The target was a DUF4433 domain-containing protein from an archaeon.

Target sequence: MYIYHYSNINIKNKIEPEFFSANLYSKNDKNISNLARSFFFTSEYIPEYRFKNCQYKYIISINKARLYDLKIDKYNYKKKYKNISDLLRFLKNKYNGVIYNLGYEVVNLFIPIKYISKTIKGV

Starting minibinder sequence: MKKRYPALPFFENGKNVLELYEVEGKEVRQVARITYDGKNAKFEFPNSEDYRPLAEKAFEEFLKLIS

Predicted structure:
């Protein structure tokens, strides 16, 4: 599946997990900051409108089977873990990232990822 | 034909942002912006506070996913 990232940073090779989950392992970080660092969108529609002034657009191809949907929660992992931080630490060992949807589907990754396309806005 | 109200989550300036949009066909406009630092939420309405119930519902669903 294709996912989209918009940034003013000229990324040369891989989009690093520090961008998306830098606080995943910090004792002082709220669970929300680790999950809510989603920079990947599964559709361009609203992101193209909202981020039209960003200098760079990246397209990433990823295996959807390596993503865990937190809303569907197929294996009911939310009941097994005390909080989202513990759940994400477990999921990191099994998946490349998570999907969630609040009326717009987004992806948060646990791994560095290569883009397949970089578009330079205005060129 | 039918209006939809998707919420777009992202991270900006060290805070979680949840922006609520009104979408009708090809027409898109932002109707709310919520910034959240892990303790406090700020709700902003560019045009009308009539969108507050929708924005609060979207933020509640966001908190359920991350709490």
């Amino acid at each position: 599946m294709y996912i989209y990232h918009y940034s003013n940073i000229n990324i040369k090779n891989k989009i690093e997990p520090e961008f998306f989950s830098a606080n995943l392992y910090s004792k002082n970080d709220k669970n929300i900051s680790n999950l809510a660092r989603s920079f990947f969108f599964t559709s361009e529609y609203i992101p193209e409108y909202r981020f039209k002034n960003c200098q760079y657009k990246y397209i990433i191809s990823i295996n959807k089977a390596r993503l865990y949907d937190l809303k569907i929660d197929k294996y009911n992992y939310k009941k097994k873990y005390k909080n989202i931080s513990d759940l994400l630490r477990f999921l990191k060992n099994k998946y490349n990232g998570v999907i969630y949807n609040l009326g717009y589907e987004v992806v948060n990754l646990f791994i560095p990822i290569k883009y397949i396309s970089k578009t330079i806005k205005g060129v | 034909m039918k209006k939809r109200y998707p919420a777009l989550p992202f991270f900006e300036n060290g805070k979680n942002v949840l922006e609520l949009y009104e979408v009708e066909g090809k027409e898109v406009r932002q109707v709310a912006r919520i910034t959240y630092d892990g303790k406090n939420a700020k709700f902003e309405f560019p045009n009308s506070e009539d969108y507050r119930p929708l924005a609060e519902k979207a933020f509640e669903e966001f908190l359920k996913l991350i709490s």

All structures and binding changes were computed from modelled interfaces, not measured.

Trial 1 introduced p.Leu8Met and p.Phe10Leu into the binder's first strand. Leu8 had rested against target Phe41, Arg50 and Tyr104, and Phe10 against target Arg50 and Phe51. The variant's predicted affinity was higher than the starting design's, making it the reference. Met8 additionally reached target Ile46, while Leu10 kept Phe51. Flexible methionine may have fitted this largely hydrophobic patch better, though neither mutation was isolated.

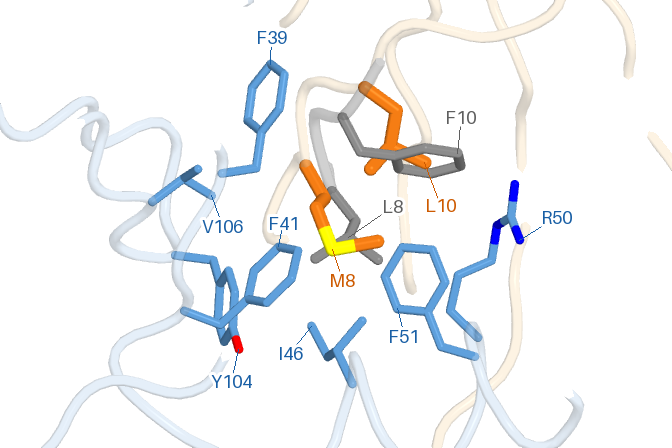
p.Leu8Met and p.Phe10Leu (old side chains gray, new orange) beside target Phe41, Ile46, Arg50 and Phe51 (blue). Throughout, dashed lines are the polar contacts of just the one model drawn; the discussion ignores those that don't recur across predictions.

Trial 2 combined p.Met8Tyr, at that patch, with p.Val28Ile, where the third-strand valine had touched target Tyr45 and Tyr49. Under these mutations, modelled affinity fell. No reliable binding arrangement emerged; either bulkier side chain could have crowded the interface.

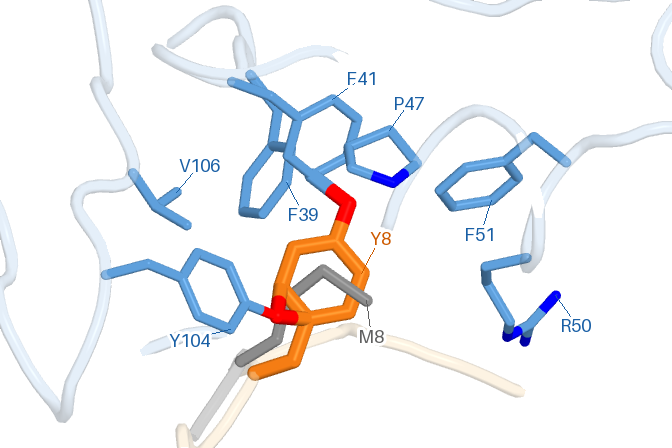
p.Met8Tyr near target Phe41, Arg50 and Tyr104.

Trial 3 tested p.Ala7Trp and p.Phe11Tyr. Ala7 had touched target Leu102 and hydrogen-bonded to it, backbone to backbone; Phe11 had contacted target Leu24 and Tyr25. The pair made predicted binding about the same, and the reference stayed. The binder shifted and Tyr11 met target Leu35, but Trp7 preserved the hydrogen bond, presumably because it needed no particular side chain.

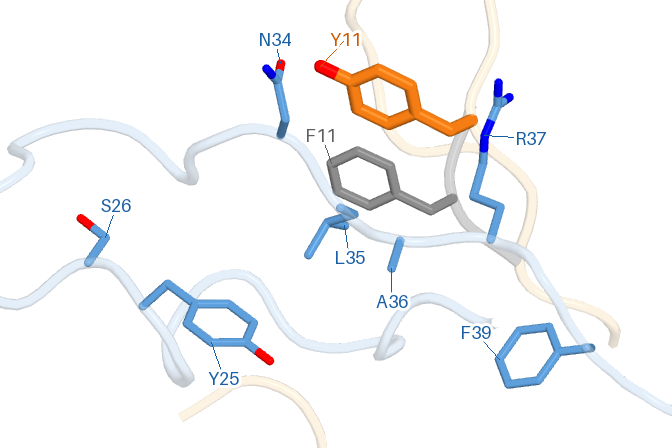
p.Phe11Tyr near target Tyr25, Leu35 and Phe39.

Trial 4 made p.Asn47Glu in a loop and p.Arg52Glu in the helix, neither previously in lasting contact with the target. Computed affinity seemed level with the reference, which was retained. Both glutamates also stayed clear, probably explaining why their charge mattered little.

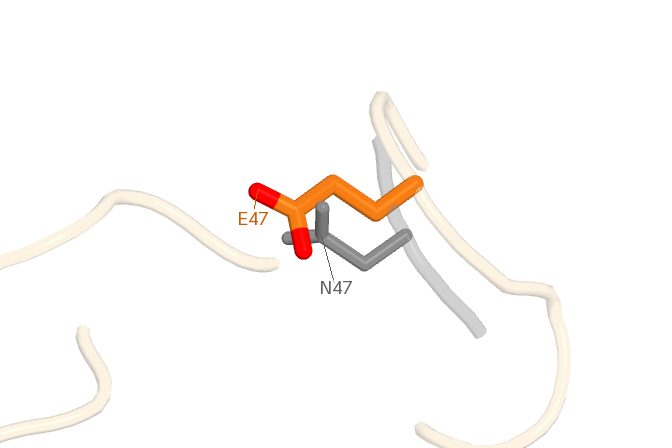
p.Asn47Glu, with no target residue close enough to draw.

Trial 5 was p.Leu18His, at a second-strand leucine that had grazed target Leu102. Predicted affinity moved downward. His18 only brushed target Tyr100 and Leu102, while binder Leu65 lost its hold on target Leu70 and Lys78. The polar ring may have disturbed the packing that positioned the helix.

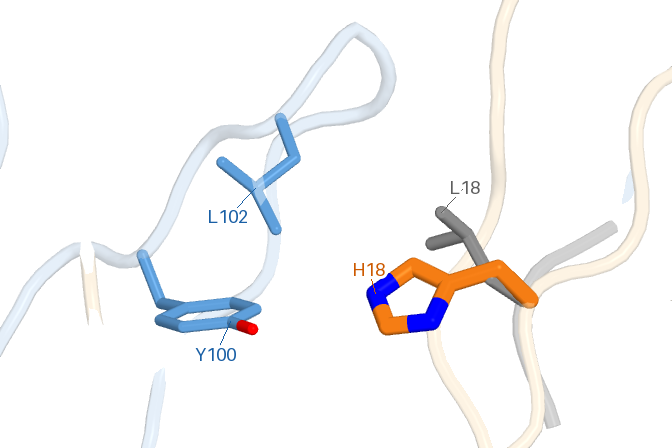
p.Leu18His beside target Tyr100 and Leu102.

Trial 6, p.Asn16Leu, replaced a second-strand residue with no consistent target contact. It made modelled binding essentially no different and was not kept. Leu16 reached target Ile32 and Leu35, but binder Phe11 left target Leu24, perhaps cancelling the gain.

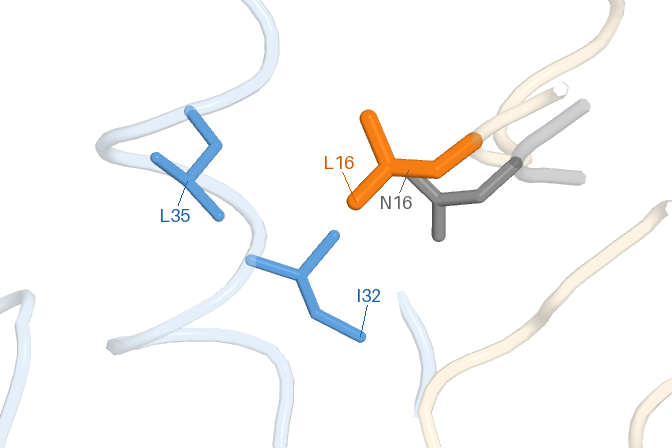
p.Asn16Leu beside target Ile32 and Leu35.

Trial 7 paired p.Ala7Leu with p.Leu10Lys, at the residues meeting target Leu102 and Phe51, respectively. Predicted affinity appeared far below the reference's, and docking became uncertain. Since position 7 had accepted tryptophan, the likelier culprit was lysine's positive charge beside target Phe51 and Arg50.

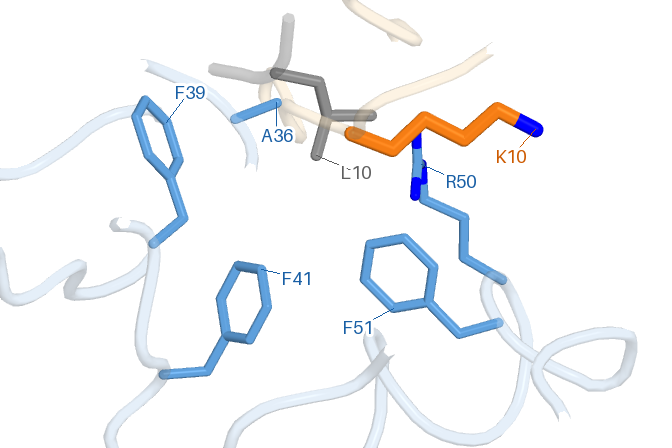
p.Leu10Lys near target Phe41, Arg50 and Phe51.

Trial 8 brought p.Pro6Ser and p.Leu10His. The loop proline had lain against target Ile46 and Gly103, and the leucine against Phe51. With these mutations, computed affinity dropped steeply. The model could not place the binder reliably. Both changes put polar groups on hydrophobic surface, and serine might also have loosened the loop.

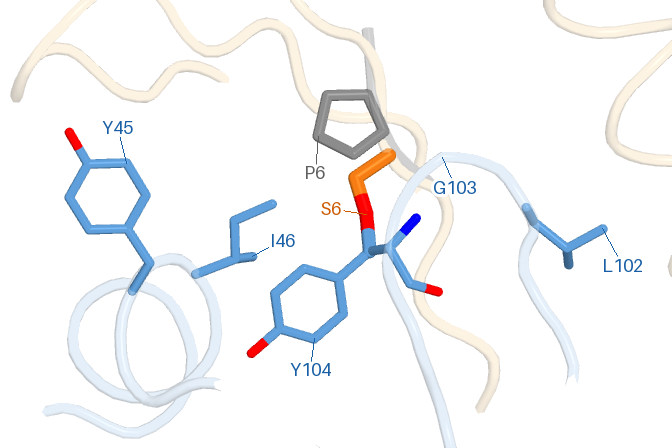
p.Pro6Ser near target Ile46, Gly103 and Tyr104.

Trial 9 tried p.Arg4Tyr and p.Phe62Asp. Arg4, in a loop, had hydrogen-bonded to target Tyr45; helical Phe62 had covered target Leu102. The pair made predicted binding much weaker, leaving no dependable complex. Burying aspartate against leucine was plausibly costly, although losing the arginine could have contributed.

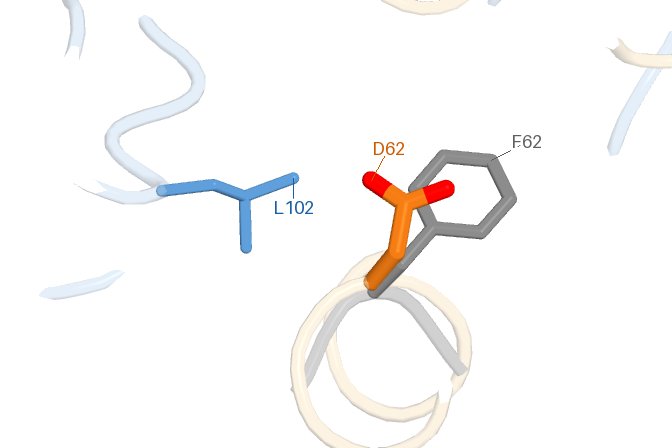
p.Phe62Asp, overlaid on the reference pose, near target Leu102.

Trial 10 tested p.Met8Tyr alone, removing the methionine nestled among target Phe41, Ile46, Arg50 and Tyr104. Modelled affinity was far lower than the reference's, with no trustworthy placement. Tyrosine was therefore damaging without p.Val28Ile, probably because its rigid ring could not fit where leucine and methionine had.

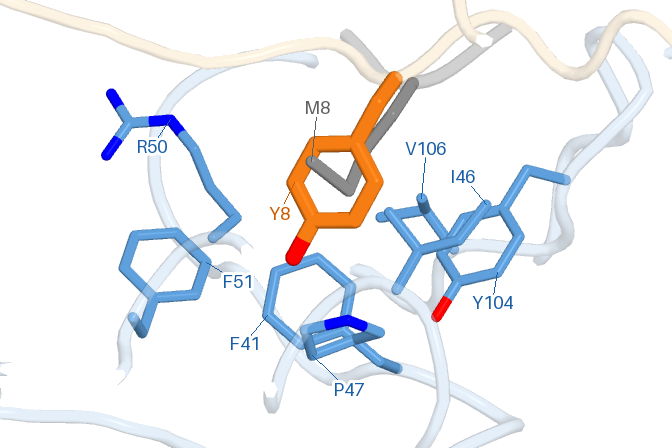
p.Met8Tyr among target Phe41, Ile46, Arg50 and Tyr104.

Trial 11 combined p.Gly38Tyr, in a loop, with p.Arg52Lys; neither old residue had steadily touched the target. Under these mutations, predicted affinity rose, and the variant became the reference. Tyr38 leaned on target Tyr25 and Lys30, while Lys52 stayed uninvolved and binder Arg4 lost its hydrogen bond. The added aromatic surface was the likelier source of the gain.

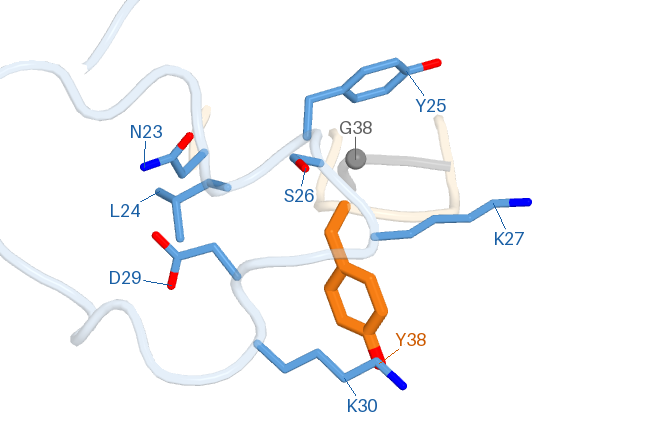
p.Gly38Tyr beside target Tyr25, Ser26, Lys27 and Lys30.

Trial 12 introduced p.Ala7Asp, at the backbone pairing with target Leu102, and p.Gly14Pro, at a loop glycine without regular target contact. Together they greatly weakened computed binding, and the binder's position was unresolved. Aspartate may have been ill suited beside leucine, or proline may have distorted the turn.

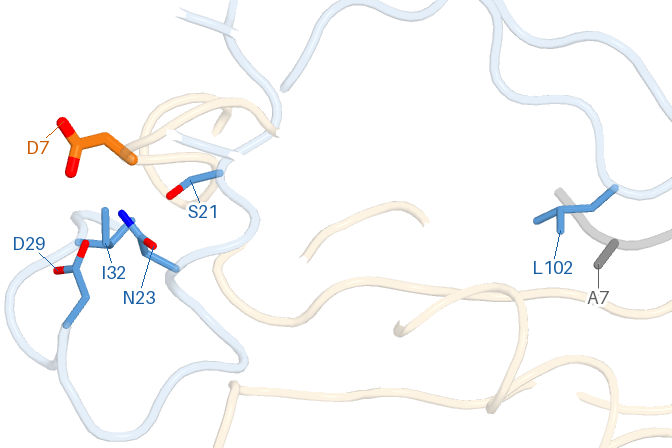
p.Ala7Asp, overlaid on the reference pose, near target Asn23 and Leu102.

Trial 13 made p.Arg29Met and p.Leu65Arg. Arg29, in the third strand, had skimmed target Tyr49. Helical Leu65 had sat among target Leu70, Lys71, Tyr100 and Leu102, with a backbone hydrogen bond to Lys78. Predicted affinity was far below the reference's, and no convincing complex formed. Arginine probably suited this hydrophobic, lysine-flanked site poorly.

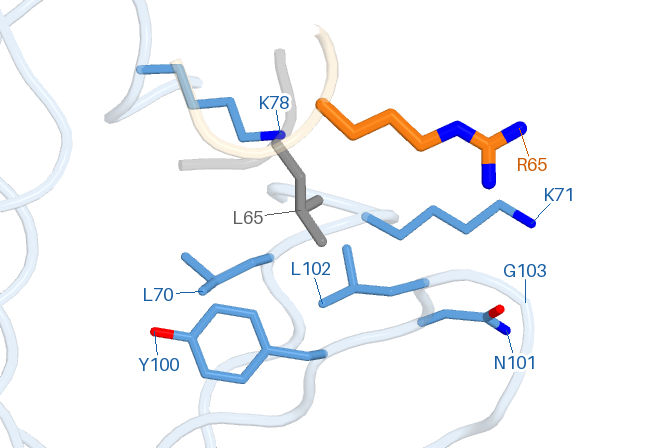
p.Leu65Arg among target Leu70, Lys71, Lys78 and Tyr100.

Trial 14 tested p.Leu65Phe at that site, with p.Glu12Ser, where the first-strand glutamate had formed a salt bridge to target Arg50. Modelled affinity fell sharply, and the arrangement was again uncertain. Serine could not supply the charge, and phenylalanine may have been too bulky; the effects were not separated.

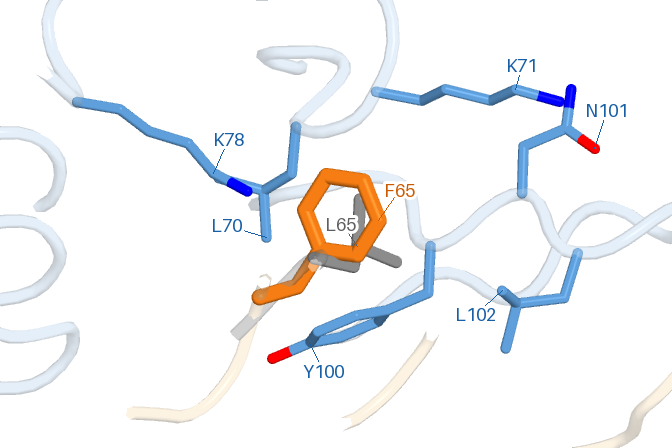
p.Leu65Phe, overlaid on the reference pose, near target Leu70, Tyr100 and Leu102.

Trial 15, p.Glu12Asp, shortened the side chain paired with target Arg50. It made predicted binding stronger, giving a new reference. Asp12 kept the salt bridge, binder Arg4 regained target Tyr45, and binder Val23 reached target Ile46, although binder Met8 left target Arg50 and binder Phe11 left target Arg37. The shorter acid may have seated the binder more favorably.

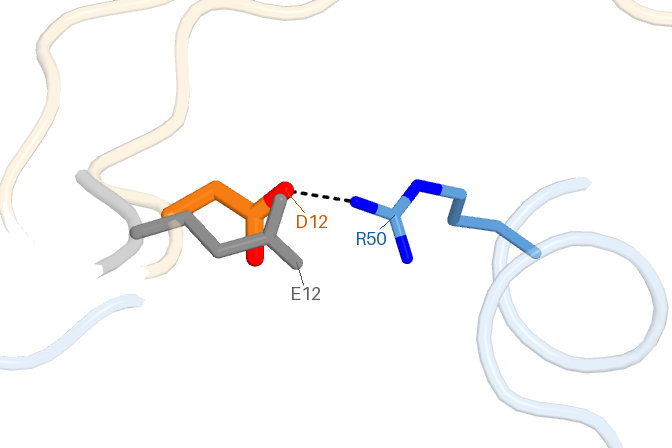
p.Glu12Asp beside target Arg50.

Trial 16 combined p.Phe11Asp with p.Ser67Tyr. Phe11 had lain against target Phe20 and Phe39, while terminal Ser67 had grazed target Lys78. The variant's predicted affinity was much lower than the reference's. Asp11 found no lasting partner, and Tyr67 merely brushed target Leu24, Asp29 and Asn31. Losing the aromatic packing was the likelier cause.

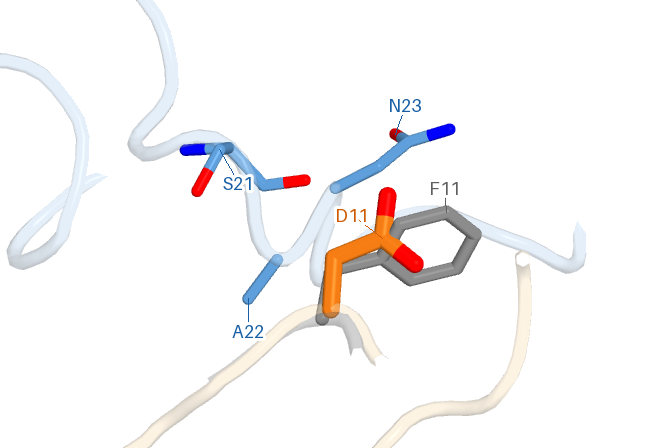
p.Phe11Asp, with the old binder overlaid on the new pose, near target Ser21, Ala22 and Asn23.

The best design came from trial 15 and carried p.Leu8Met, p.Phe10Leu, p.Glu12Asp, p.Gly38Tyr and p.Arg52Lys. Its interface was confidently modelled, and its predicted binding far exceeded the starting design's.

Final sequence: MKKRYPAMPLFDNGKNVLELYEVEGKEVRQVARITYDYKNAKFEFPNSEDYKPLAEKAFEEFLKLIS

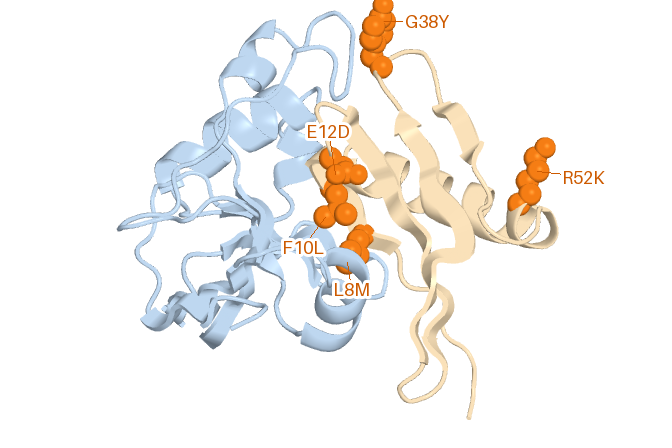
The final complex, with the target pale blue, the binder pale orange and mutated side chains as orange spheres.

The predictions favored a mostly hydrophobic first strand, with the backbone of binder position 7 bonded to target Leu102. They favored flexible methionine at 8 against target Phe41, Ile46 and Tyr104, leucine at 10 against Phe51, and an aromatic at 11, finally against Phe20 and Phe39. Target Arg50 was best served by a short acid at 12, alongside binder Glu19. Binder Phe62 and Leu65 supplied nonpolar cover for target Leu102, and binder Tyr38 extended the interface to target Ser26 and Lys27.

The clearest mutations to avoid were tyrosine at binder position 8 and histidine at 18. Paired mutations also argued, less directly, against polar or charged residues at 6, 7, 10, 11 and 62, losing the acid at 12, and arginine or phenylalanine at 65.